The target is N-(5'-phosphoribosyl)anthranilate isomerase.

Target sequence: MTKIKLCGLSRPCDIDVVNKLHPEYIGFVFVPKSKRYISFKKAAKLKQQLDCQIQTVGVFTNENIENVANLLNKNIIDIAQLHGNESEEYIKQLKTLTNKPIIQAFQITKKTDINIIQNSIADYILLDSGEGTGTVFDWNLITKLKRPYFLAGGLNLDNIENAINLTKPYAIDVSSGIETNGLKDKTKMAALVATIRKEEKYD

Starting nanobody, numbered sequentially along its chain: QLQLVESGGGLVQAGGSMRLSCAASGFTSISHMGWHRQAPGKQRELVAKIYLEVGIYDDSVKGRFTISRDNTKNTVYLQMNSLKVEDTAVYYCAAIVRSGGSRKSYWGQGTQVTVSS

Structure prediction before any mutation:
């Protein structure tokens, strides 16, 4: 069954909602220019409120490696998502500082070389289609990848089922598609989880 | 002790209405709750389930049944309108708990709903 990442959480009420919906992952955005940015201190407080079975993913772009490693080692985040231009050497060095998983994000374009993504040394791959709409053209390139990945970029209630059916990702990653007026919307979060899990069988 | 207790079943005429209730006690973490039914000689099938305030329905009951939840009491309801003879079944409450990277289903004892023509 496709796993769920709900990204860009920033408020105690966002944590209350995910503690009831139980996505596998949530995201904290540590990119200062992002509308969803939160400080390391705020993330630490939110983590204390979070159900311990939900994994936290910290999102960075070209962040100082010591800061990333510190957040991982202090258990403020469980996973680091590298969404910038971080080199293979950056990832190798980060792996010497922590045993925790690393996600490498790749922006998907018509010119994307799938072999570079296939050969990434990160524990997980995230494919970001930008303002992705689930078009067959963009997703044909993605289906050539032979490793598990998170699918991100423009996902919402209208396109999520089609995206899952066509690409069969390890997980989906949704941020703006669960928001109303720039804030996480509990009804949209619940509807997304319900849609993705609707075929889940009872024992 | 973990318990799901259904109530509200019984006999009703076709075209009538009935409301089922399910109270959950002893649970610390419920991902979602729902209703299933089993007609004589048939397999148990989903009727409706609810995630927070969002309901998912089987096509056979869409527009006639409404699932709702009182989060303060950990209670789920099934409002059944425009009942048909085909809705005759034992109705079971279910809860899904996600714990330790696994999920478990819990079931109530069932309540009989009989729709007469």
């Amino acid at each position: 069954m496709t796993k769920i990442k709900l990204c860009g959480l920033s408020r105690p009420c966002d944590i209350d909602v995910v503690n009831k919906l139980h996505p596998e992952y949530i995201g904290f955005v540590f990119v200062p220019k992002s509308k969803r940015y939160i400080s390391f201190k705020k993330a630490a407080k939110l983590k204390q409120q979070l159900d311990c079975q939900i994994q936290t993913v910290g999102v960075f772009t070209n962040e100082n490696i010591e800061n990333v490693a510190n957040l991982l080692n202090k258990n403020i985040i469980d996973i680091a998502q590298l969404h910038g231009n971080e080199s293979e050497e950056y990832i190798k060095q980060l792996k010497t500082l922590t045993n925790k998983p690393i996600i490498q994000a790749f922006q998907i374009t018509k010119k994307t070389d799938i072999n570079i993504i296939q050969n990434s040394i990160a524990d997980y791959i995230l494919l970001d289609s930008g303002e992705g709409t689930g078009t067959v053209f963009d997703w044909n390139l993605i289906t050539k990848l032979k490793r598990p990945y998170f699918l991100a970029g423009g996902l919402n209630l209208d396109n999520i089922e089609n995206a899952i059916n066509l690409t069969k990702p390890y997980a989906i990653d949704v941020s703006s598609g669960i928001e109303t007026n720039g804030l996480k919307d509990k009804t949209k979060m619940a509807a997304l989880v319900a849609t993705i899990r609707k075929e889940e069988k009872y024992d | 002790q973990l318990q799901l207790v259904e109530s509200g079943g019984g006999l009703v005429q076709a075209g009538g209405s009935m409301r089922l209730s399910c109270a959950a006690s002893g649970f610390t973490s419920i991902s979602h709750m729902g209703w299933h039914r089993q007609a004589p000689g048939k397999q148990r099938e989903l009727v409706a389930k609810i995630y927070l305030e969002v309901g998912i329905y089987d096509d056979s009951v869409k527009g006639r049944f409404t699932i709702s939840r009182d989060n303060t009491k950990n209670t789920v309801y099934l409002q059944m309108n425009s009942l048909k003879v085909e809705d005759t079944a034992v109705y079971y409450c279910a809860a899904i708990v996600r714990s330790g990277g696994s999920r478990k289903s819990y079931w109530g004892q069932g309540t009989q709903v009989t729709v007469s023509s």

Every structure here is modelled, and every change in binding is computed from those structures rather than measured.

## Variant 1: Thr99

What happens when the nanobody's CDR3 loop takes the mutation serine 99 to threonine?

Prediction: The mutation is predicted to be neutral. Thr99 keeps the backbone hydrogen bond to the target's Gln53, while its side chain rests against that residue in place of serine's hydrogen bond. The starting design remains the parent sequence.

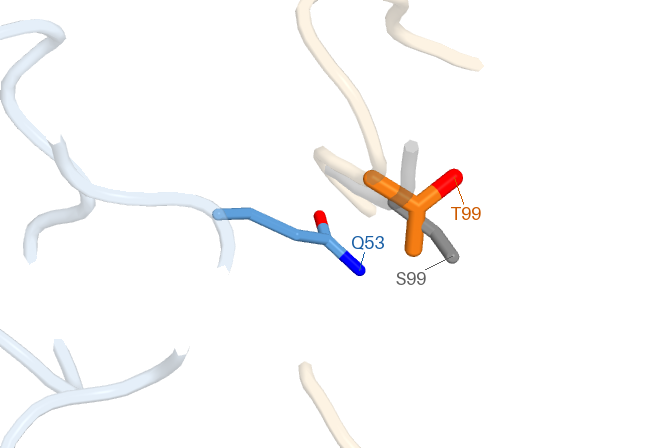
Serine 99 to threonine beside the target's Gln53, with the old side chain in gray, the new one in orange and target residues in blue. Here and below, any dashes link polar atoms that lie close in one sampled model; the text counts only contacts that most of the models share.

## Variant 2: Tyr99

What about a larger side chain at the same spot, serine 99 to tyrosine?

Prediction: Tyrosine is predicted to boost binding. The contacts don't explain why: Ser99 hydrogen-bonds to the target's Gln53, whereas Tyr99 only grazes it. This variant becomes the parent sequence.

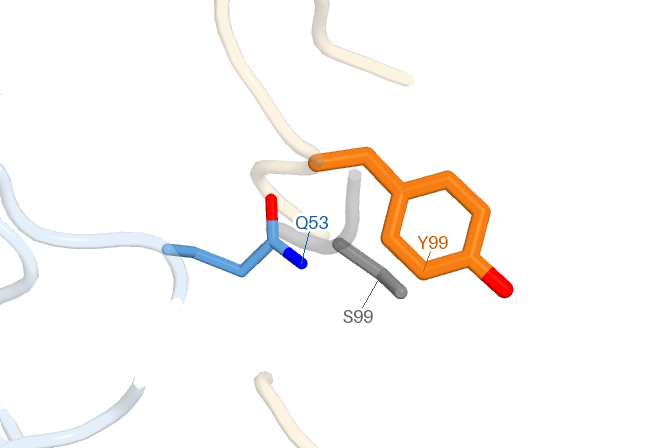
Serine 99 to tyrosine, shown with the target's Gln53.

## Variant 3: Leu96 and Tyr98

How does CDR3 respond to isoleucine 96 to leucine together with arginine 98 to tyrosine?

Prediction: Predicted binding is reduced. Leu96 sits against the target's Tyr202, as isoleucine does. Tyr98 still meets the target's His22 but gives up arginine's salt bridges to Glu24 and Glu200. Elsewhere, the binder's Glu53 loses its salt bridge to the target's Lys186. This variant alone cannot assign blame to either mutation, and neither is kept.

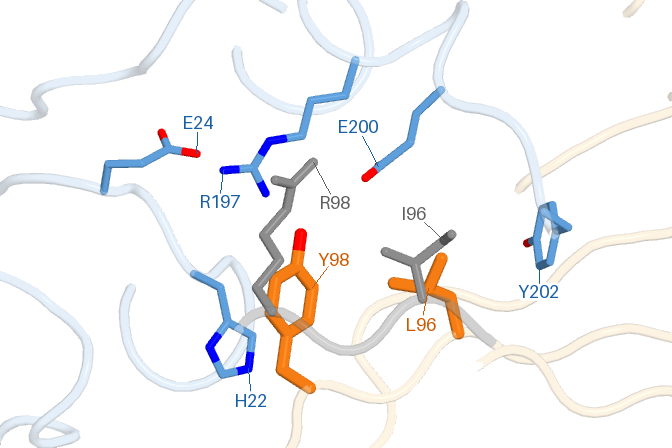
Isoleucine 96 to leucine and arginine 98 to tyrosine, with target residues His22, Glu24, Arg197, Glu200 and Tyr202.

## Variant 4: Gly52

What does removing a CDR2 side chain do, with leucine 52 to glycine?

Prediction: The result is a predicted loss. Leu52 nestles against Lys20 and Ala190 on the target's helices, while glycine only brushes the target's Leu21. The neighboring binder residue Tyr51 also loses touch with the target's Val193. New contacts form elsewhere, but apparently cannot replace this nonpolar packing, so Leu52 stays.

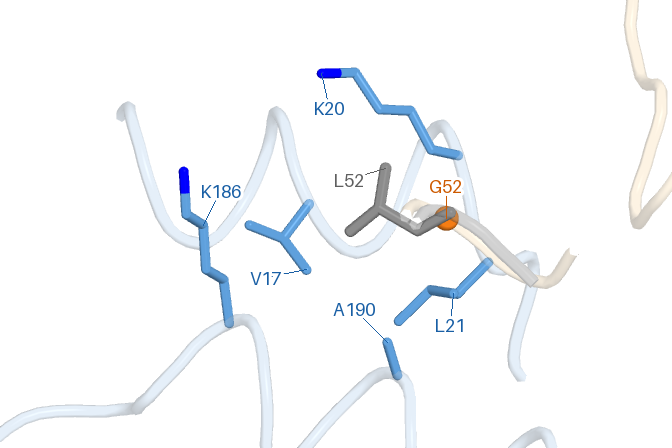
Leucine 52 to glycine among target residues Val17, Lys20, Leu21, Lys186 and Ala190.

## Variant 5: Tyr29

Over in CDR1, what is the effect of serine 29 to tyrosine?

Prediction: This mutation is predicted to be deleterious. Ser29 hardly reaches the target's His22 and Asp51, and the tyrosine ring lies against both. That added contact offers no clear reason for the loss, a reminder that touching more of the target need not help. The parent sequence is unchanged.

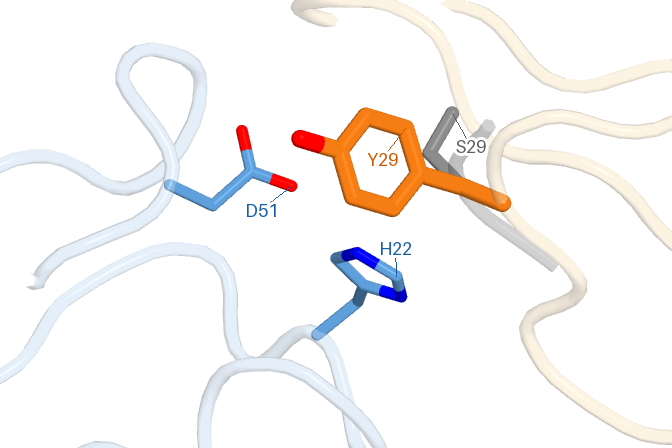
Serine 29 to tyrosine near the target's His22 and Asp51.

## Variant 6: Tyr98

How does arginine 98 to tyrosine fare by itself?

Prediction: Predicted binding is essentially unchanged. The salt bridges to the target's Glu24 and Glu200 disappear, but so does a positive charge close to its Arg197. Tyrosine hydrogen-bonds to that arginine and stays against the target's His22, so the effects may cancel. This suggests that the loss in variant 3 involves Leu96, alone or in combination. The parent sequence keeps Arg98.

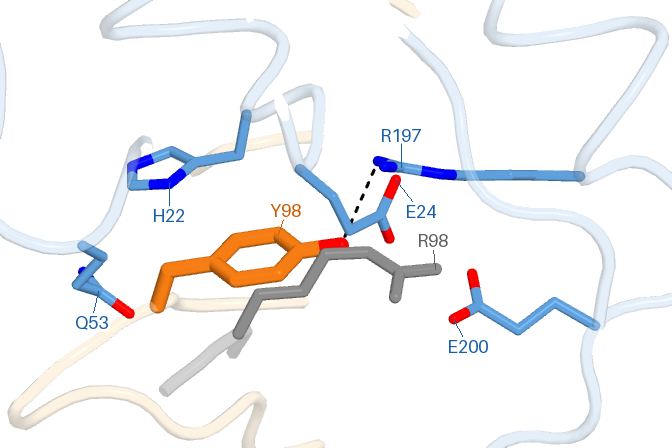
Arginine 98 to tyrosine, with target residues His22, Glu24, Gln53, Arg197 and Glu200.

## Variant 7: Gln31

What follows from lengthening a polar CDR1 residue, serine 31 to glutamine?

Prediction: Glutamine is predicted to diminish binding. Either side chain touches the target's His22, but in the variant the binder's Arg98 loses its salt bridge to the target's Glu24 and its packing against Arg197. The longer side chain may be nudging CDR3 aside, and it is not carried forward.

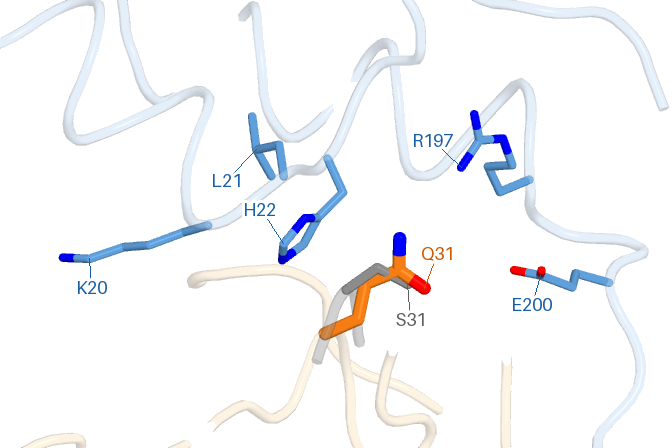
Serine 31 to glutamine among target residues Lys20, Leu21, His22, Arg197 and Glu200.

## Variant 8: Arg30

What if CDR1 acquires a charge, through isoleucine 30 to arginine?

Prediction: There is a large predicted loss. Ile30 makes only glancing contact with the target, while arginine hydrogen-bonds to the target's His22 and forms a salt bridge with its Asp51. However, the binder's His32 loses its hydrogen bond to the target's Tyr202. One possible reading is that hydrophobic Ile30 supports the shape of its own loop. It stays in the parent sequence.

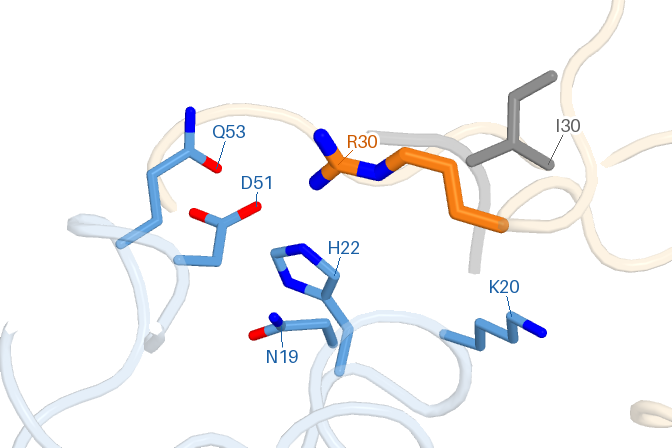
Isoleucine 30 to arginine, with target residues Asn19, Lys20, His22, Asp51 and Gln53.

## Variant 9: Val94 and Tyr105

What comes of enlarging both ends of CDR3, with alanine 94 to valine and serine 105 to tyrosine?

Prediction: The pair is predicted to be strongly deleterious. Both positions still touch the target's Tyr202, but Tyr105 gives up serine's contacts with the target's Asp203 and hydrogen-bonds to the Lys201 backbone instead. The binder's Arg103 loses its own bond to that backbone. Extra bulk may crowd the target's C-terminal tail, though neither mutation is isolated. Both are dropped.

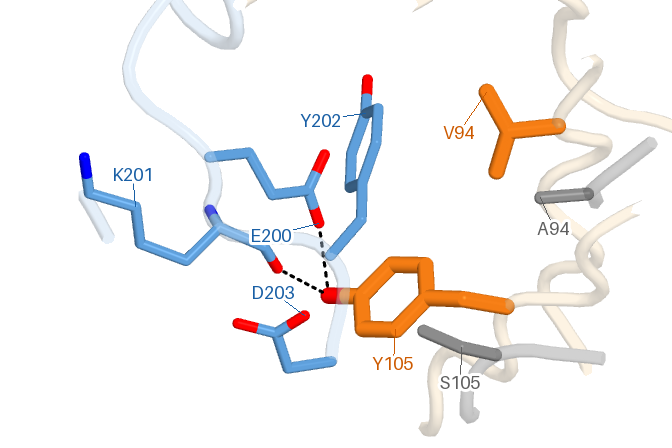
Alanine 94 to valine and serine 105 to tyrosine beside target residues Glu200 through Asp203.

## Variant 10: Gly52 and Ser99

What happens when leucine 52 to glycine is combined with tyrosine 99 to serine?

Prediction: Predicted binding is sharply reduced. Glycine again forfeits the packing against the target's Lys20 and Ala190, while Ser99 regains a hydrogen bond to the target's Gln53. The outcome fits variants 2 and 4, which separately favor tyrosine and leucine at these positions. Both residues are retained.

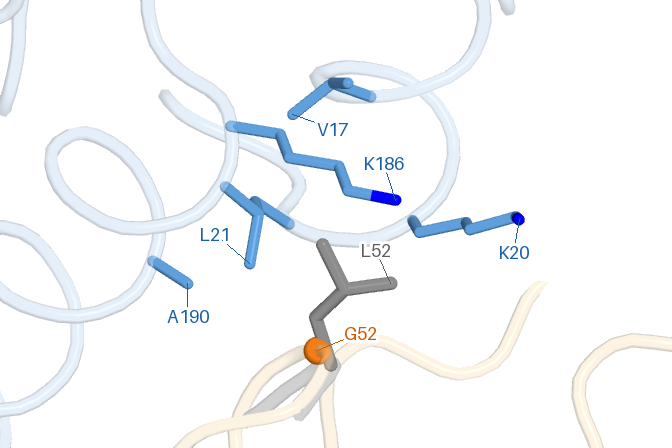
Leucine 52 to glycine, drawn with target residues Val17, Lys20, Leu21, Lys186 and Ala190.

## Variant 11: Ala29 and Ser32

How do two smaller CDR1 side chains fare, serine 29 to alanine and histidine 32 to serine?

Prediction: Together they are predicted to be beneficial. Position 29 still only skims the target's His22 and Asp51, and Ser32 preserves histidine's hydrogen bond to the target's Tyr202. That tyrosine now also bonds to the backbone of the binder's Met33 and rests against its Lys49, which gains a hydrogen bond to the target's Glu200 backbone.

A smaller residue at 32 may let the tail settle more closely, but the credit belongs to the pair. Both mutations join Tyr99 in the parent sequence.

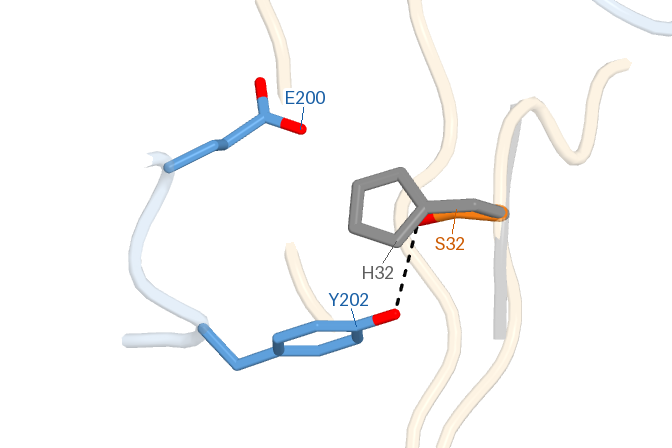
Histidine 32 to serine next to the target's Glu200 and Tyr202.

## Variant 12: Lys53

What does a charge reversal in CDR2 do, glutamate 53 to lysine?

Prediction: The reversal brings a predicted loss. Glu53 touches and hydrogen-bonds to the target's Thr187. Lysine loses those contacts and puts a positive charge near the target's Lys186, so repulsion probably contributes. Glu53 stays.

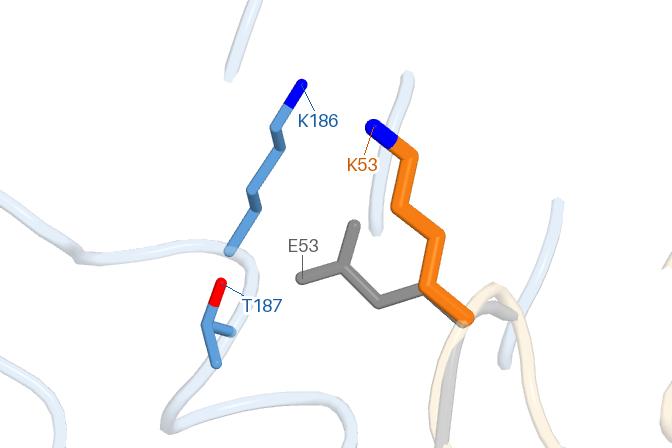
Glutamate 53 to lysine near the target's Lys186 and Thr187.

## Variant 13: Tyr98 and Ser99

What if arginine 98 to tyrosine comes with tyrosine 99 to serine?

Prediction: The combination is predicted to diminish binding greatly. Tyr98 again trades salt bridges to the target's Glu24 and Glu200 for a hydrogen bond to Arg197. In the current parent sequence Tyr99 leans on the target's Gln53, whereas Ser99 finds no lasting contact. The binder's Ser32 and Met33 also lose their hydrogen bonds to the target's Tyr202. Undoing the gain of variant 2 likely contributes, though the shares are unknown. Neither mutation is kept.

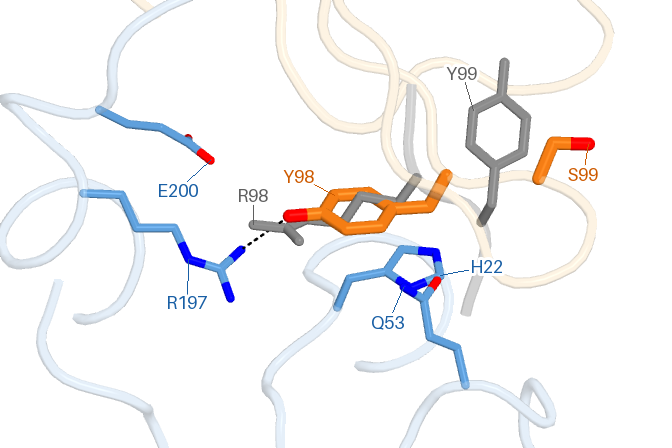
Arginine 98 to tyrosine and tyrosine 99 to serine, with the old binder overlaid on the new pose, beside target residues His22, Gln53, Arg197 and Glu200.

## Variant 14: Asp101

How does the middle of CDR3 take glycine 101 to aspartate?

Prediction: Aspartate is predicted to be neutral. Glycine scarcely reaches the target's Lys3, and aspartate only brushes that lysine and Glu24, forming no salt bridge. The position seems too peripheral for this charge to matter, and the parent sequence keeps Gly101.

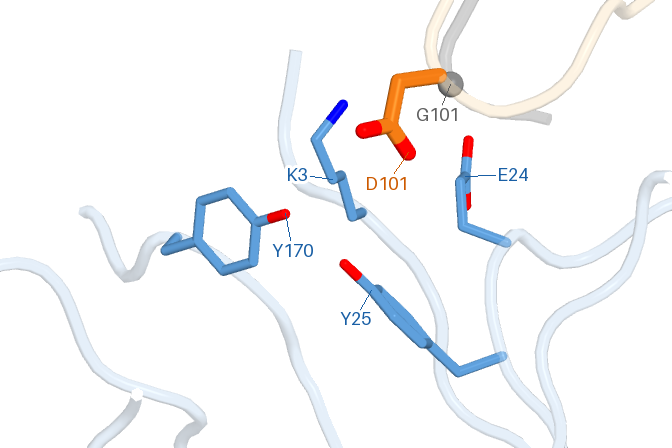
Glycine 101 to aspartate, with target residues Lys3, Glu24, Tyr25 and Tyr170.

## Variant 15: Leu96 and Thr105

What is the effect of isoleucine 96 to leucine plus serine 105 to threonine?

Prediction: Predicted binding is about the same. Leu96 maintains contact with the target's Glu200 and Tyr202. Thr105 stays against the target's Tyr202 and Asp203, keeping the hydrogen bond to the aspartate's backbone but losing the one to its side chain. These similarly sized residues appear to preserve the fit around the tail. The parent sequence stands.

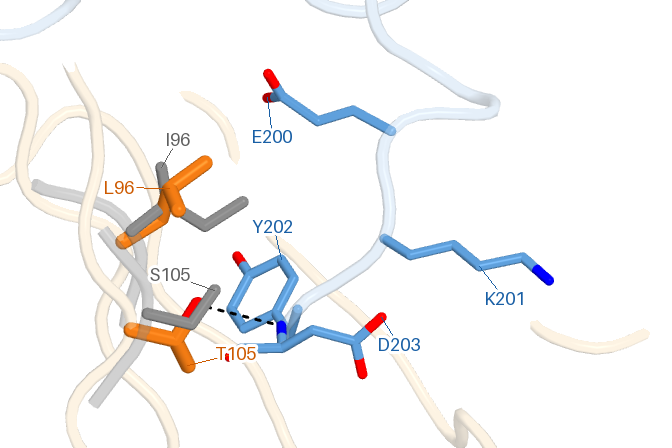
Isoleucine 96 to leucine and serine 105 to threonine beside target residues Glu200 through Asp203.

## The final design

The best design is variant 11, which carries serine 29 to alanine, histidine 32 to serine and serine 99 to tyrosine. Its predicted binding is improved over the start, and its interface is modelled with moderate confidence.

Final sequence: QLQLVESGGGLVQAGGSMRLSCAASGFTAISSMGWHRQAPGKQRELVAKIYLEVGIYDDSVKGRFTISRDNTKNTVYLQMNSLKVEDTAVYYCAAIVRYGGSRKSYWGQGTQVTVSS

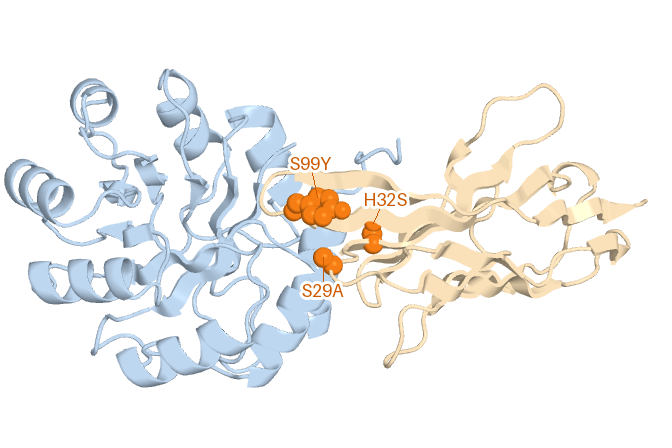
The final complex, with the target in pale blue, the binder in pale orange and the side chains that differ from the start as orange spheres.

## What this target wants from a binder

The predictions favor a snug cradle for the target's C-terminal tail, especially Tyr202. The binder's His36, Lys49, Ala94, Ile96, Ser105 and Trp107 surround it, while Ser32 and the Met33 backbone supply hydrogen bonds. Small residues at 29 and 32 are favored as a pair.

Along the target's helices, the modelled interface relies on the binder's aromatic Tyr51 and nonpolar Leu52, Val54 and Ile56, with glutamate preferred to lysine at 53. In CDR3, Arg98 and Arg103 pair with target glutamates, although tyrosine is tolerated at 98 as a single mutation. Position 99 favors tyrosine over serine or threonine.

The predictions argue against stripping the side chain from binder position 52, placing a positive charge near the target's Lys186, or enlarging binder positions 94 and 105 together. They also disfavor the larger residues tried at 29, 30 and 31 in CDR1, even where these add contacts with the target.